# A nanobody on the strands of a PilZ domain

Let's begin with the surface our nanobody covers. The target is a bacterial PilZ domain-containing protein, and the site is a patch of strands and neighbouring loops. The strands offer a mix of small polar and hydrophobic side chains, while the loops add a leucine and several acidic groups.

Here is the target: MGEMTQSLEISGVLVNENADSIPCKLVHVSEKGYLEIYTLDPVALGSRFQLVIQTPKIRTGLKVTSVRELGDSYHVEALPEESAMSIKAKIVEQKVRGFLK

And here is the starting nanobody: DVQLVESGGGLVQAGGSLGLSCAASGTLGFPSRVGWYRQAPGKQREMVATSTSVGRTTYADSAKGRFTISRDNAKNTVYLQMNSLKPEDTAVYYCNYRVLRSTGELEDYWGQGTQVTVSS

Predicted starting complex, target first:
């Protein structure tokens, strides 16, 4: 059986109100409507960012609802302003386009 | 497999300048952080400067205003321009590359180091 759910590997950037950029990787869009993200830099619980992904093109506000430190990286859960289902649909469509090149 | 090769080290008089280069073999991942670290005799390795794959930079206090990290993603190369060098900057300088995996783990790569010697 192995993998029951395949992780996403979508590169992005979290941009805060001070124009600081934090590189990140979106790895899961939850059925409960939140995103799971890994970052290289610390992210504070309750903080707000714009999530920017180039491919597929996504730009949405996020509110950080959970942070777990993993040594030199961080596991982050966040609620997006754009619905999680809409975000997932864009990602799925992009994967189909890449496969059919 | 990424291999890192530093170059540009050497002997320089205090007040002088040196540019270091770090060429990476293989594809640099994203998101990633590249950095320069140094180790003087009898001391622990310390961060000098880092740059993320989106260009966010961080400098040690000892390097601010004198050193500049940059990267050329097309050439898989990271640079450290060192100005106003002091004898205290004498150390082996190491290039480091870290890649964030989708598991949340970091893959770490180090070069062999290049000697920088600053004479009075």
């Amino acid at each position: 059986m192995g993998e029951m759910t395949q992780s996403l590997e979508i590169s992005g950037v979290l941009v805060n109100e001070n124009a600081d950029s934090i590189p990140c990787k979106l790895v899961h869009v939850s059925e409960k409507g939140y995103l799971e993200i890994y970052t290289l830099d610390p992210v504070a619980l309750g903080s707000r960012f714009q999530l920017v992904i180039q491919t597929p093109k996504i730009r949405t506000g996020l509110k950080v609802t959970s942070v777990r430190e993993l040594g030199d990286s961080y596991h982050v859960e966040a609620l997006p302003e754009e619905s999680a289902m809409s975000i997932k649909a864009k990602i799925v469509e992009q994967k189909v386009r890449g496969f059919l090149k | 497999d990424v291999q890192l090769v530093e170059s540009g080290g050497g002997l320089v008089q205090a007040g002088g300048s040196l540019g270091l280069s770090c060429a990476a073999s293989g594809t640099l991942g994203f998101p990633s952080r590249v950095g320069w670290y140094r180790q003087a005799p009898g001391k622990q390795r310390e961060m000098v400067a880092t740059s993320t794959s989106v260009g966010r930079t961080t400098y040690a206090d000892s390097a601010k205003g004198r050193f500049t990290i940059s990267r050329d993603n097309a050439k898989n190369t990271v640079y450290l321009q060192m100005n106003s060098l002091k004898p205290e900057d004498t150390a082996v300088y190491y290039c480091n590359y870290r890649v964030l995996r989708s598991t949340g783990e970091l893959e770490d790569y180090w070069g062999q180091g290049t000697q920088v010697t600053v004479s009075s």

Nothing here has been assayed: every structure and every effect on binding is a model's prediction. Numbering runs sequentially along each chain, with no antibody scheme. We compare each variant with the reference, the best design so far, and its swaps carry forward only if it becomes the new reference.

## CDR2 and the CDR3 turn

We start with Ser32→Thr in CDR1 and Val54→Ser in CDR2. Ser32 only grazes the target's Leu40, while Val54 rests on its Pro23. The predicted interface is likely worse than the reference's. No reliable pose emerges, so we cannot read new contacts. Losing a nonpolar partner for the proline may matter, but the swaps are not separated.

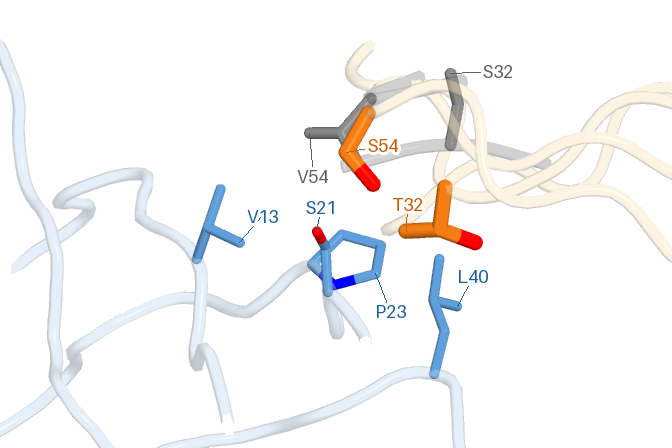
Val54→Ser and Ser32→Thr laid onto the reference pose, with old side chains gray, new ones orange, and target Val13, Ser21, Pro23 and Leu40 blue. In every panel, a dashed line is a polar contact in that particular model; the description keeps to bonds found in a majority of the models.

Now take Val54→Met with Ser102→Phe. Valine contacts target Pro23, and Ser102, in CDR3, hydrogen-bonds to target Glu9. The way I see it, the pair is a predicted loss for binding. The pose is uncertain, though phenylalanine lacks the hydroxyl that suits a carboxylate, which could contribute.

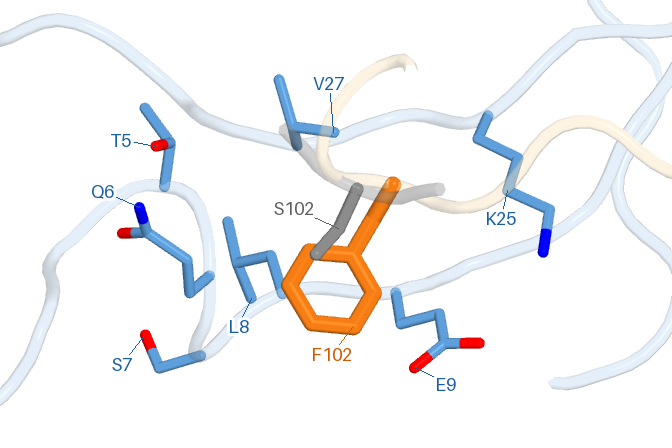
Ser102→Phe near target Leu8, Glu9, Lys25 and Val27.

Ser102→Tyr changes that same partner of target Glu9, and comes with Gly104→Val, where the backbone hydrogen-bonds to target Ser73. The computed outcome is a binder likely looser than the reference. Its placement is unresolved. Both swaps add bulk, so I suspect crowding at this turn.

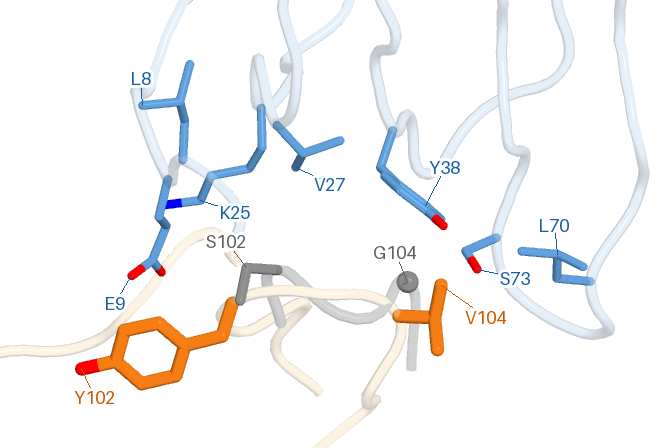
Ser102→Tyr and Gly104→Val with target Glu9, Tyr38 and Ser73.

Val54→Trp changes only the side chain lying against target Pro23. The model returns impaired binding and no dependable pose. Here we can assign the effect to one position, where a large indole probably fits less well than a compact valine.

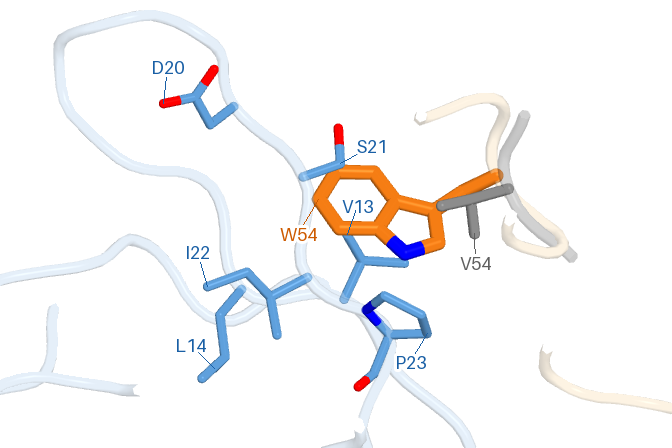
Val54→Trp laid onto the reference pose beside target Val13, Ser21 and Pro23.

## The acidic loops and the flanking strands

Next come Arg98→Ile and Gly104→Leu. Arg98 forms a salt bridge with target Asp72, next to the glycine's partner, target Ser73. With these swaps, the binder is predicted to hold less firmly. The new contacts are unknown, but isoleucine cannot pair with an acid, and leucine may strain the turn.

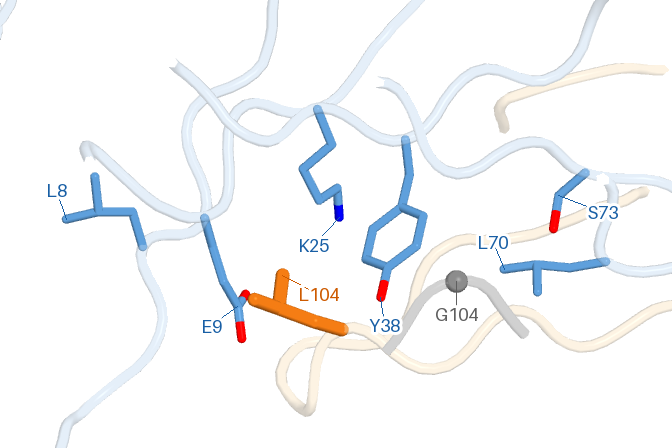
Gly104→Leu laid onto the reference pose near target Tyr38, Leu70 and Ser73.

Consider Arg56→His with Leu106→Asn. Arg56 just brushes target Ser21, whereas Leu106 lies against target Asp72 and Ser73. The modelled interface is probably poorer than the reference's. Without a trustworthy pose, the contacts cannot tell us why.

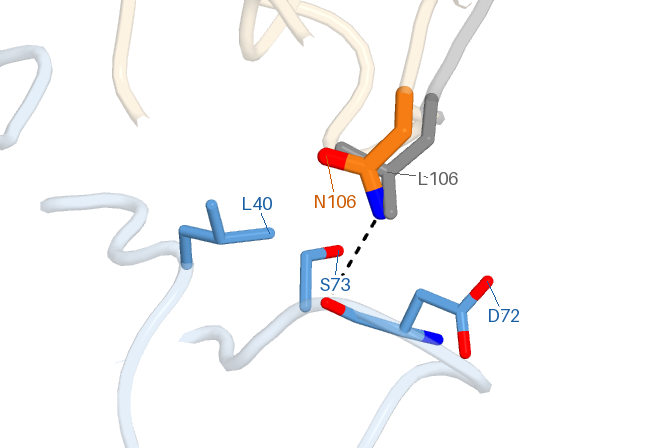
Leu106→Asn beside target Leu40, Asp72 and Ser73.

Phe30→Leu replaces a ring resting on target Ser11, and Gly104→Thr replaces the glycine bonded to target Ser73. I read the prediction as a loss for binding. No pose is convincing. The cost could come from the missing ring, a branched residue in the turn, or both.

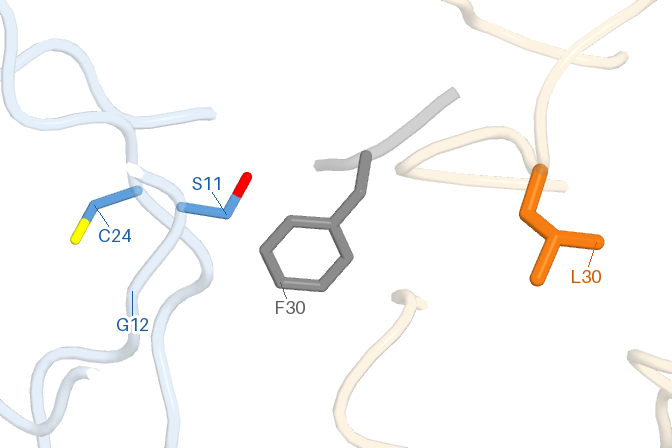
Phe30→Leu laid onto the reference pose by target Ser11, Gly12 and Cys24.

What about Thr52→Met with Thr103→Trp? Thr52 touches target Pro23, and Thr103 makes a backbone hydrogen bond to target Tyr38. The binder is computed to be roughly on par with the reference, so neither swap is kept. With the pose in doubt, this tolerance of two larger residues goes unexplained.

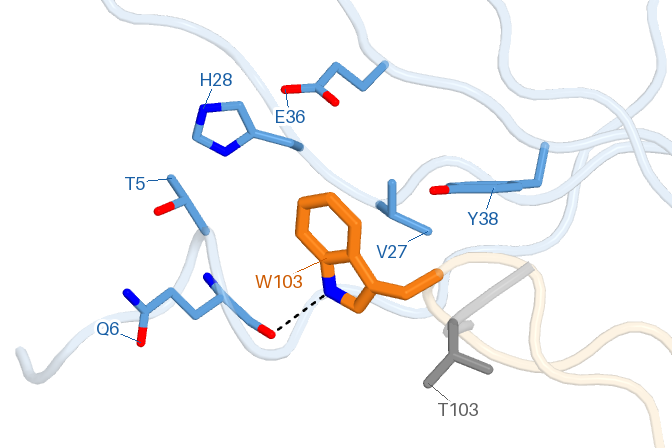
Thr103→Trp near target Val27, His28, Glu36 and Tyr38.

Now we pair Arg33→Met with Gly104→Ile. Arg33 leans on target Leu40, hydrogen-bonds to its backbone and forms a salt bridge with target Asp41; Gly104 bonds to target Ser73. The model reports weakened binding, with no settled pose. Methionine cannot reproduce arginine's polar contacts. Every replacement of Gly104 has also fared worse, though always alongside another swap.

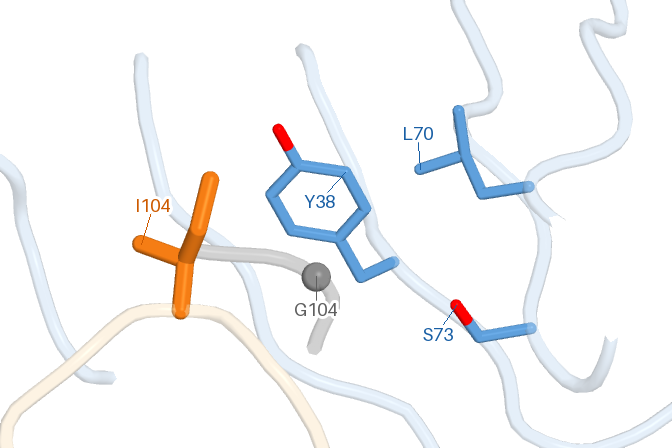
Gly104→Ile laid onto the reference pose by target Tyr38, Leu70 and Ser73.

## CDR1 against the strands

Phe30→His and Ser32→Leu alter the ring on target Ser11 and the serine at the edge of target Leu40. With both, the binder is expected to grip less firmly. Its position is unclear, but a more polar ring or the added bulk nearby might be responsible.

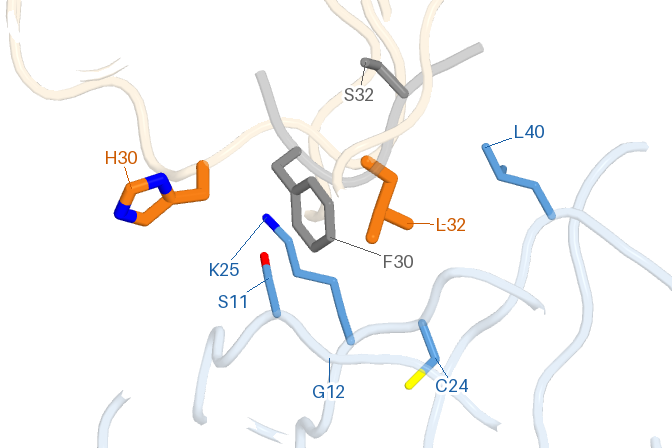
Phe30→His and Ser32→Leu with target Ser11, Cys24, Lys25 and Leu40.

Phe30→Lys changes just the ring over target Ser11. The predicted interface likely falls below the reference's, and no new contacts can be trusted. Taken with the leucine and histidine variants, this suggests that the spot favors a broad, nonpolar aromatic face.

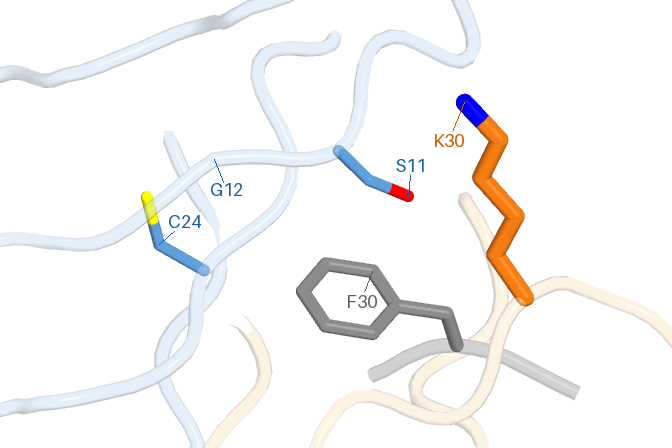
Phe30→Lys beside target Ser11, Gly12 and Cys24.

Ser32→Asp puts a charge where serine hardly reaches target Leu40. To my eye, the prediction is a non-event for binding, and the reference stays. Yet the pose shifts: aspartate meets target Pro23 and forms a salt bridge with target Lys25. Binder Arg33, Val54 and Arg56 gain packing, while binder Pro31 loses some and Arg98 loses its bridge to target Asp72. The gains and losses plausibly cancel.

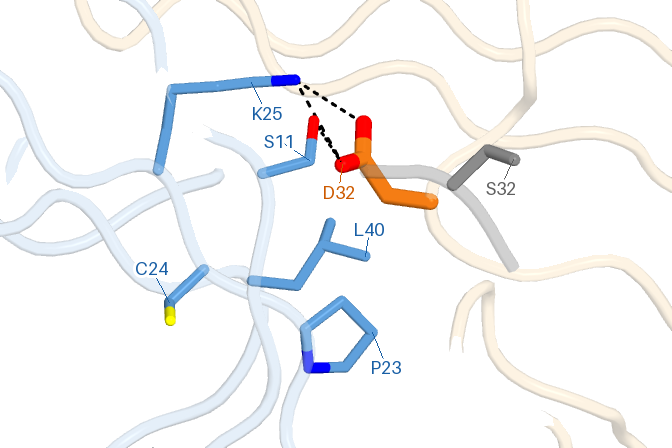
Ser32→Asp near target Pro23, Lys25 and Leu40, with the old binder laid onto the new pose.

Next door, Pro31→Asn replaces a ring that sits against target Pro23, Cys24 and Lys25. The computed outcome is a likely tighter binder, and this becomes the reference. Asparagine still touches Cys24 and Lys25, and adds hydrogen bonds to target Ser11 and the Cys24 backbone. Binder Phe30 gains target Val13, although binder Leu100 loses its backbone bond to Lys25. An amide probably satisfies polar groups on these strands that proline could not.

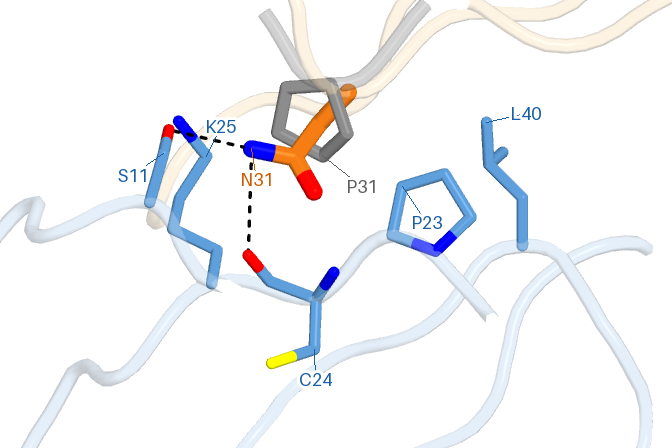
Pro31→Asn with target Ser11, Pro23, Cys24 and Lys25.

Asn31→His then exchanges the amide bonded to target Ser11 and Cys24 for a ring. The model gives impaired binding. Histidine keeps the Cys24 bond and reaches target Pro23, but merely touches Ser11. Binder Leu100 regains its backbone bond, while binder Ser102 loses its bond to target Glu9. The smaller amide seems a better fit, and Asn31 stays.

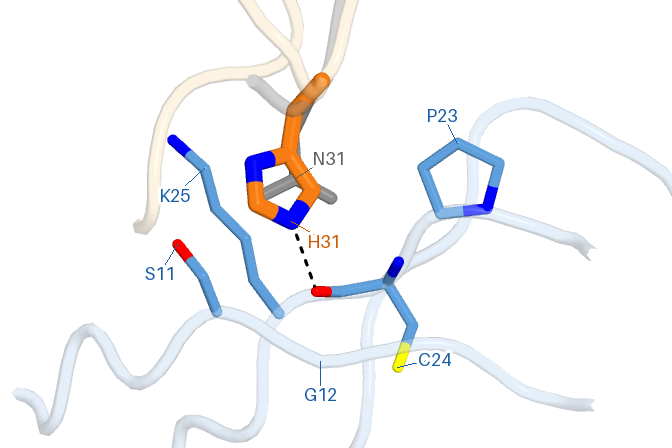
Asn31→His among target Ser11, Pro23, Cys24 and Lys25.

## Along CDR3 and the CDR2 rim

Thr103→Met changes the residue with a backbone hydrogen bond to target Tyr38. With it, the modelled binder holds less firmly. That bond disappears, and methionine only skims target Ser7 and Tyr38. Binder Leu106 also leaves target Leu40 and Ser73, though binder Leu100 recovers its bond to target Lys25. Perhaps the loop sits differently; size alone is a poor explanation, since the earlier variant containing Trp103 broke even.

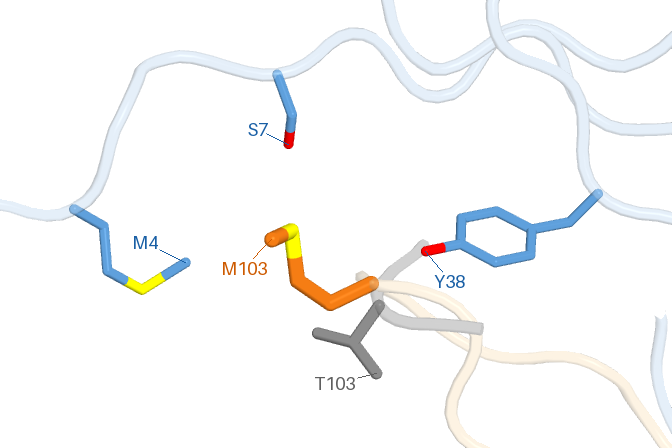
Thr103→Met near target Met4, Ser7 and Tyr38.

Now take Ser32→Asn with Leu100→Tyr. Ser32 lightly touches target Leu40, while Leu100 nestles against target Tyr38, Thr39 and Leu40. The predicted interface is far worse than the reference's, with no credible pose. I suspect tyrosine overfills the leucine's site, since similarly sized aspartate was tolerated where the asparagine goes, but no variant isolates it.

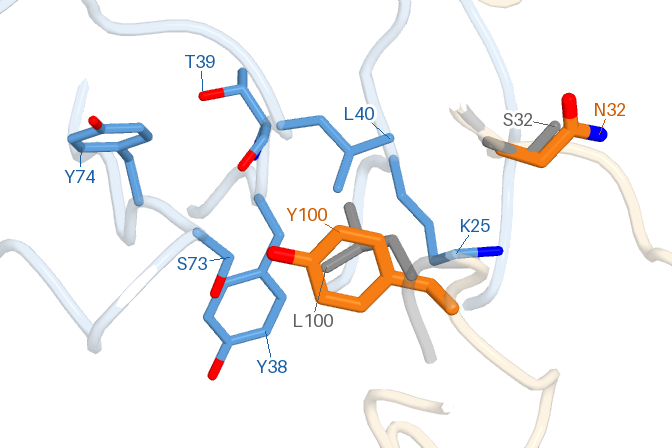
Leu100→Tyr and Ser32→Asn laid onto the reference pose by target Tyr38, Thr39 and Leu40.

Glu105→Tyr comes with Leu106→Gly. The glutamate has no steady partner, and the leucine contacts target Leu40, Asp72 and Ser73. As I see it, this is a predicted gain, and both swaps enter the reference. Tyr105 lies against target Leu70, and Gly106 makes a backbone hydrogen bond to Asp72. Across the interface, binder Phe30 reaches target Val52 and Gln54, while binder Asn31 loses its hydrogen bonds. Covering a leucine, shedding negative charge near an acidic loop and freeing the backbone could each help.

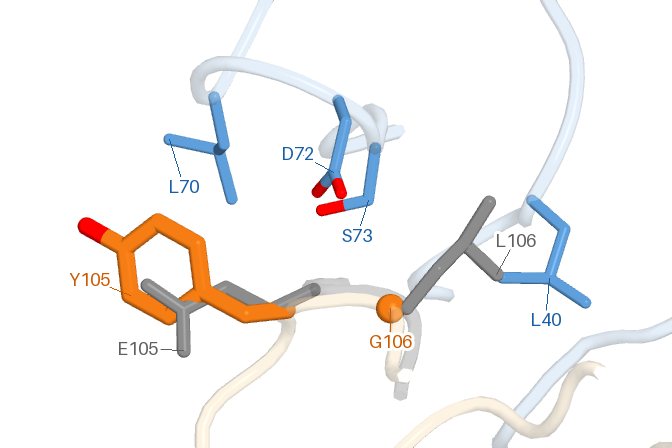
Glu105→Tyr and Leu106→Gly near target Leu70 and Asp72, with the old binder laid onto the new pose.

In CDR2 we try Arg56→Tyr. In this reference, arginine lies along target Val15, Ala19 and Ser21, and bonds to the backbones of target Asn16 and Asp20. The binder is predicted to be about level with the reference, so arginine stays. Tyrosine keeps the packing and touches Asp20 but drops those bonds, while binder Asn31 regains its bond to target Ser11. Packing may be enough at this rim.

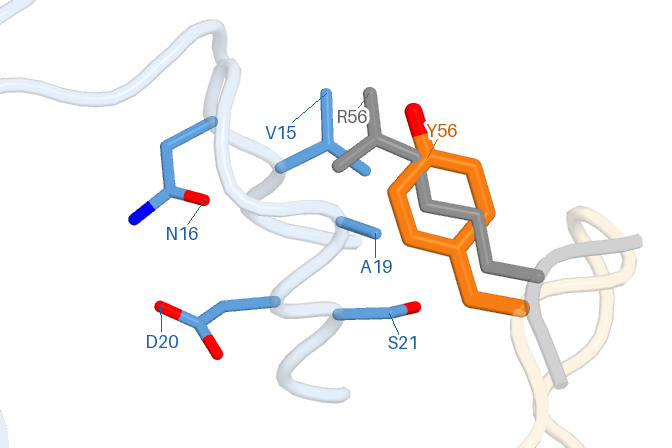
Arg56→Tyr beside target Val15, Asn16, Ala19, Asp20 and Ser21.

Arg98→Lys and Gly106→Ala both face target Asp72. Arg98 currently bonds to its backbone and touches target Leu40, and Gly106 has its own backbone bond to Asp72. The model returns improved binding, making this the reference. Those bonds give way to a salt bridge from lysine, which still touches Leu40, and both new side chains press against Asp72. Binder Asn31 recovers its hydrogen bonds, and binder Phe30 trades target Val52 and Gln54 for Pro23. Better charge pairing and snugger packing are plausible reasons, though we cannot divide the credit.

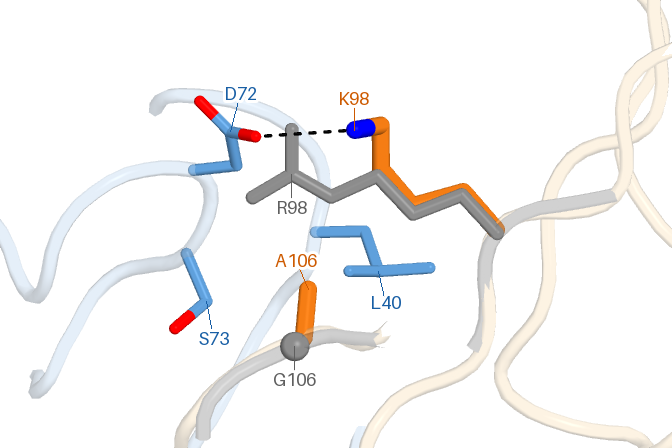
Arg98→Lys and Gly106→Ala near target Leu40, Asp72 and Ser73, with the old binder laid onto the new pose.

## The whole interface

The best design overall carries Pro31→Asn, Arg98→Lys, Glu105→Tyr and Leu106→Ala. Its predicted binding is far better than the starting nanobody's, and its interface is modelled with confidence.

Here is its sequence: DVQLVESGGGLVQAGGSLGLSCAASGTLGFNSRVGWYRQAPGKQREMVATSTSVGRTTYADSAKGRFTISRDNAKNTVYLQMNSLKPEDTAVYYCNYKVLRSTGYAEDYWGQGTQVTVSS

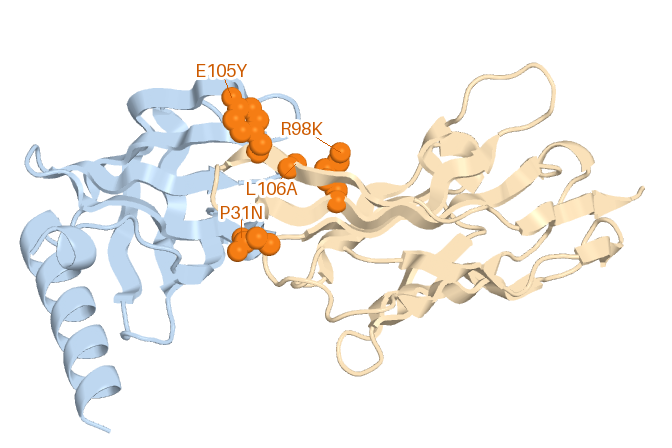
The final complex, with the target pale blue, the binder pale orange, and side chains that differ from the start as orange spheres.

So what does this target want? On the strands, the predictions favor an aromatic Phe30 over target Ser11, Val13 and Pro23, an amide at binder position 31 that can bond to target Ser11 and Cys24, and a compact Val54 against that same proline. They retain the binder's Leu100 against target Tyr38, Thr39 and Leu40, and its Gly104 beside target Ser73.

At the acidic loops, they favor positive partners: binder Arg33 for target Asp41, and binder Lys98 for target Asp72. They also favor Tyr105 on target Leu70 together with a small residue at binder position 106. The binder's Asp108 remains close to the like-charged Asp72, a possible liability that no variant tests.

The predictions argue most directly against lysine at binder position 30, histidine in place of Asn31, tryptophan at 54 and methionine at 103. More tentatively, because the evidence comes from paired swaps, they discourage added bulk at 100, 102 and 104, and removing the positive charge at 33 or 98.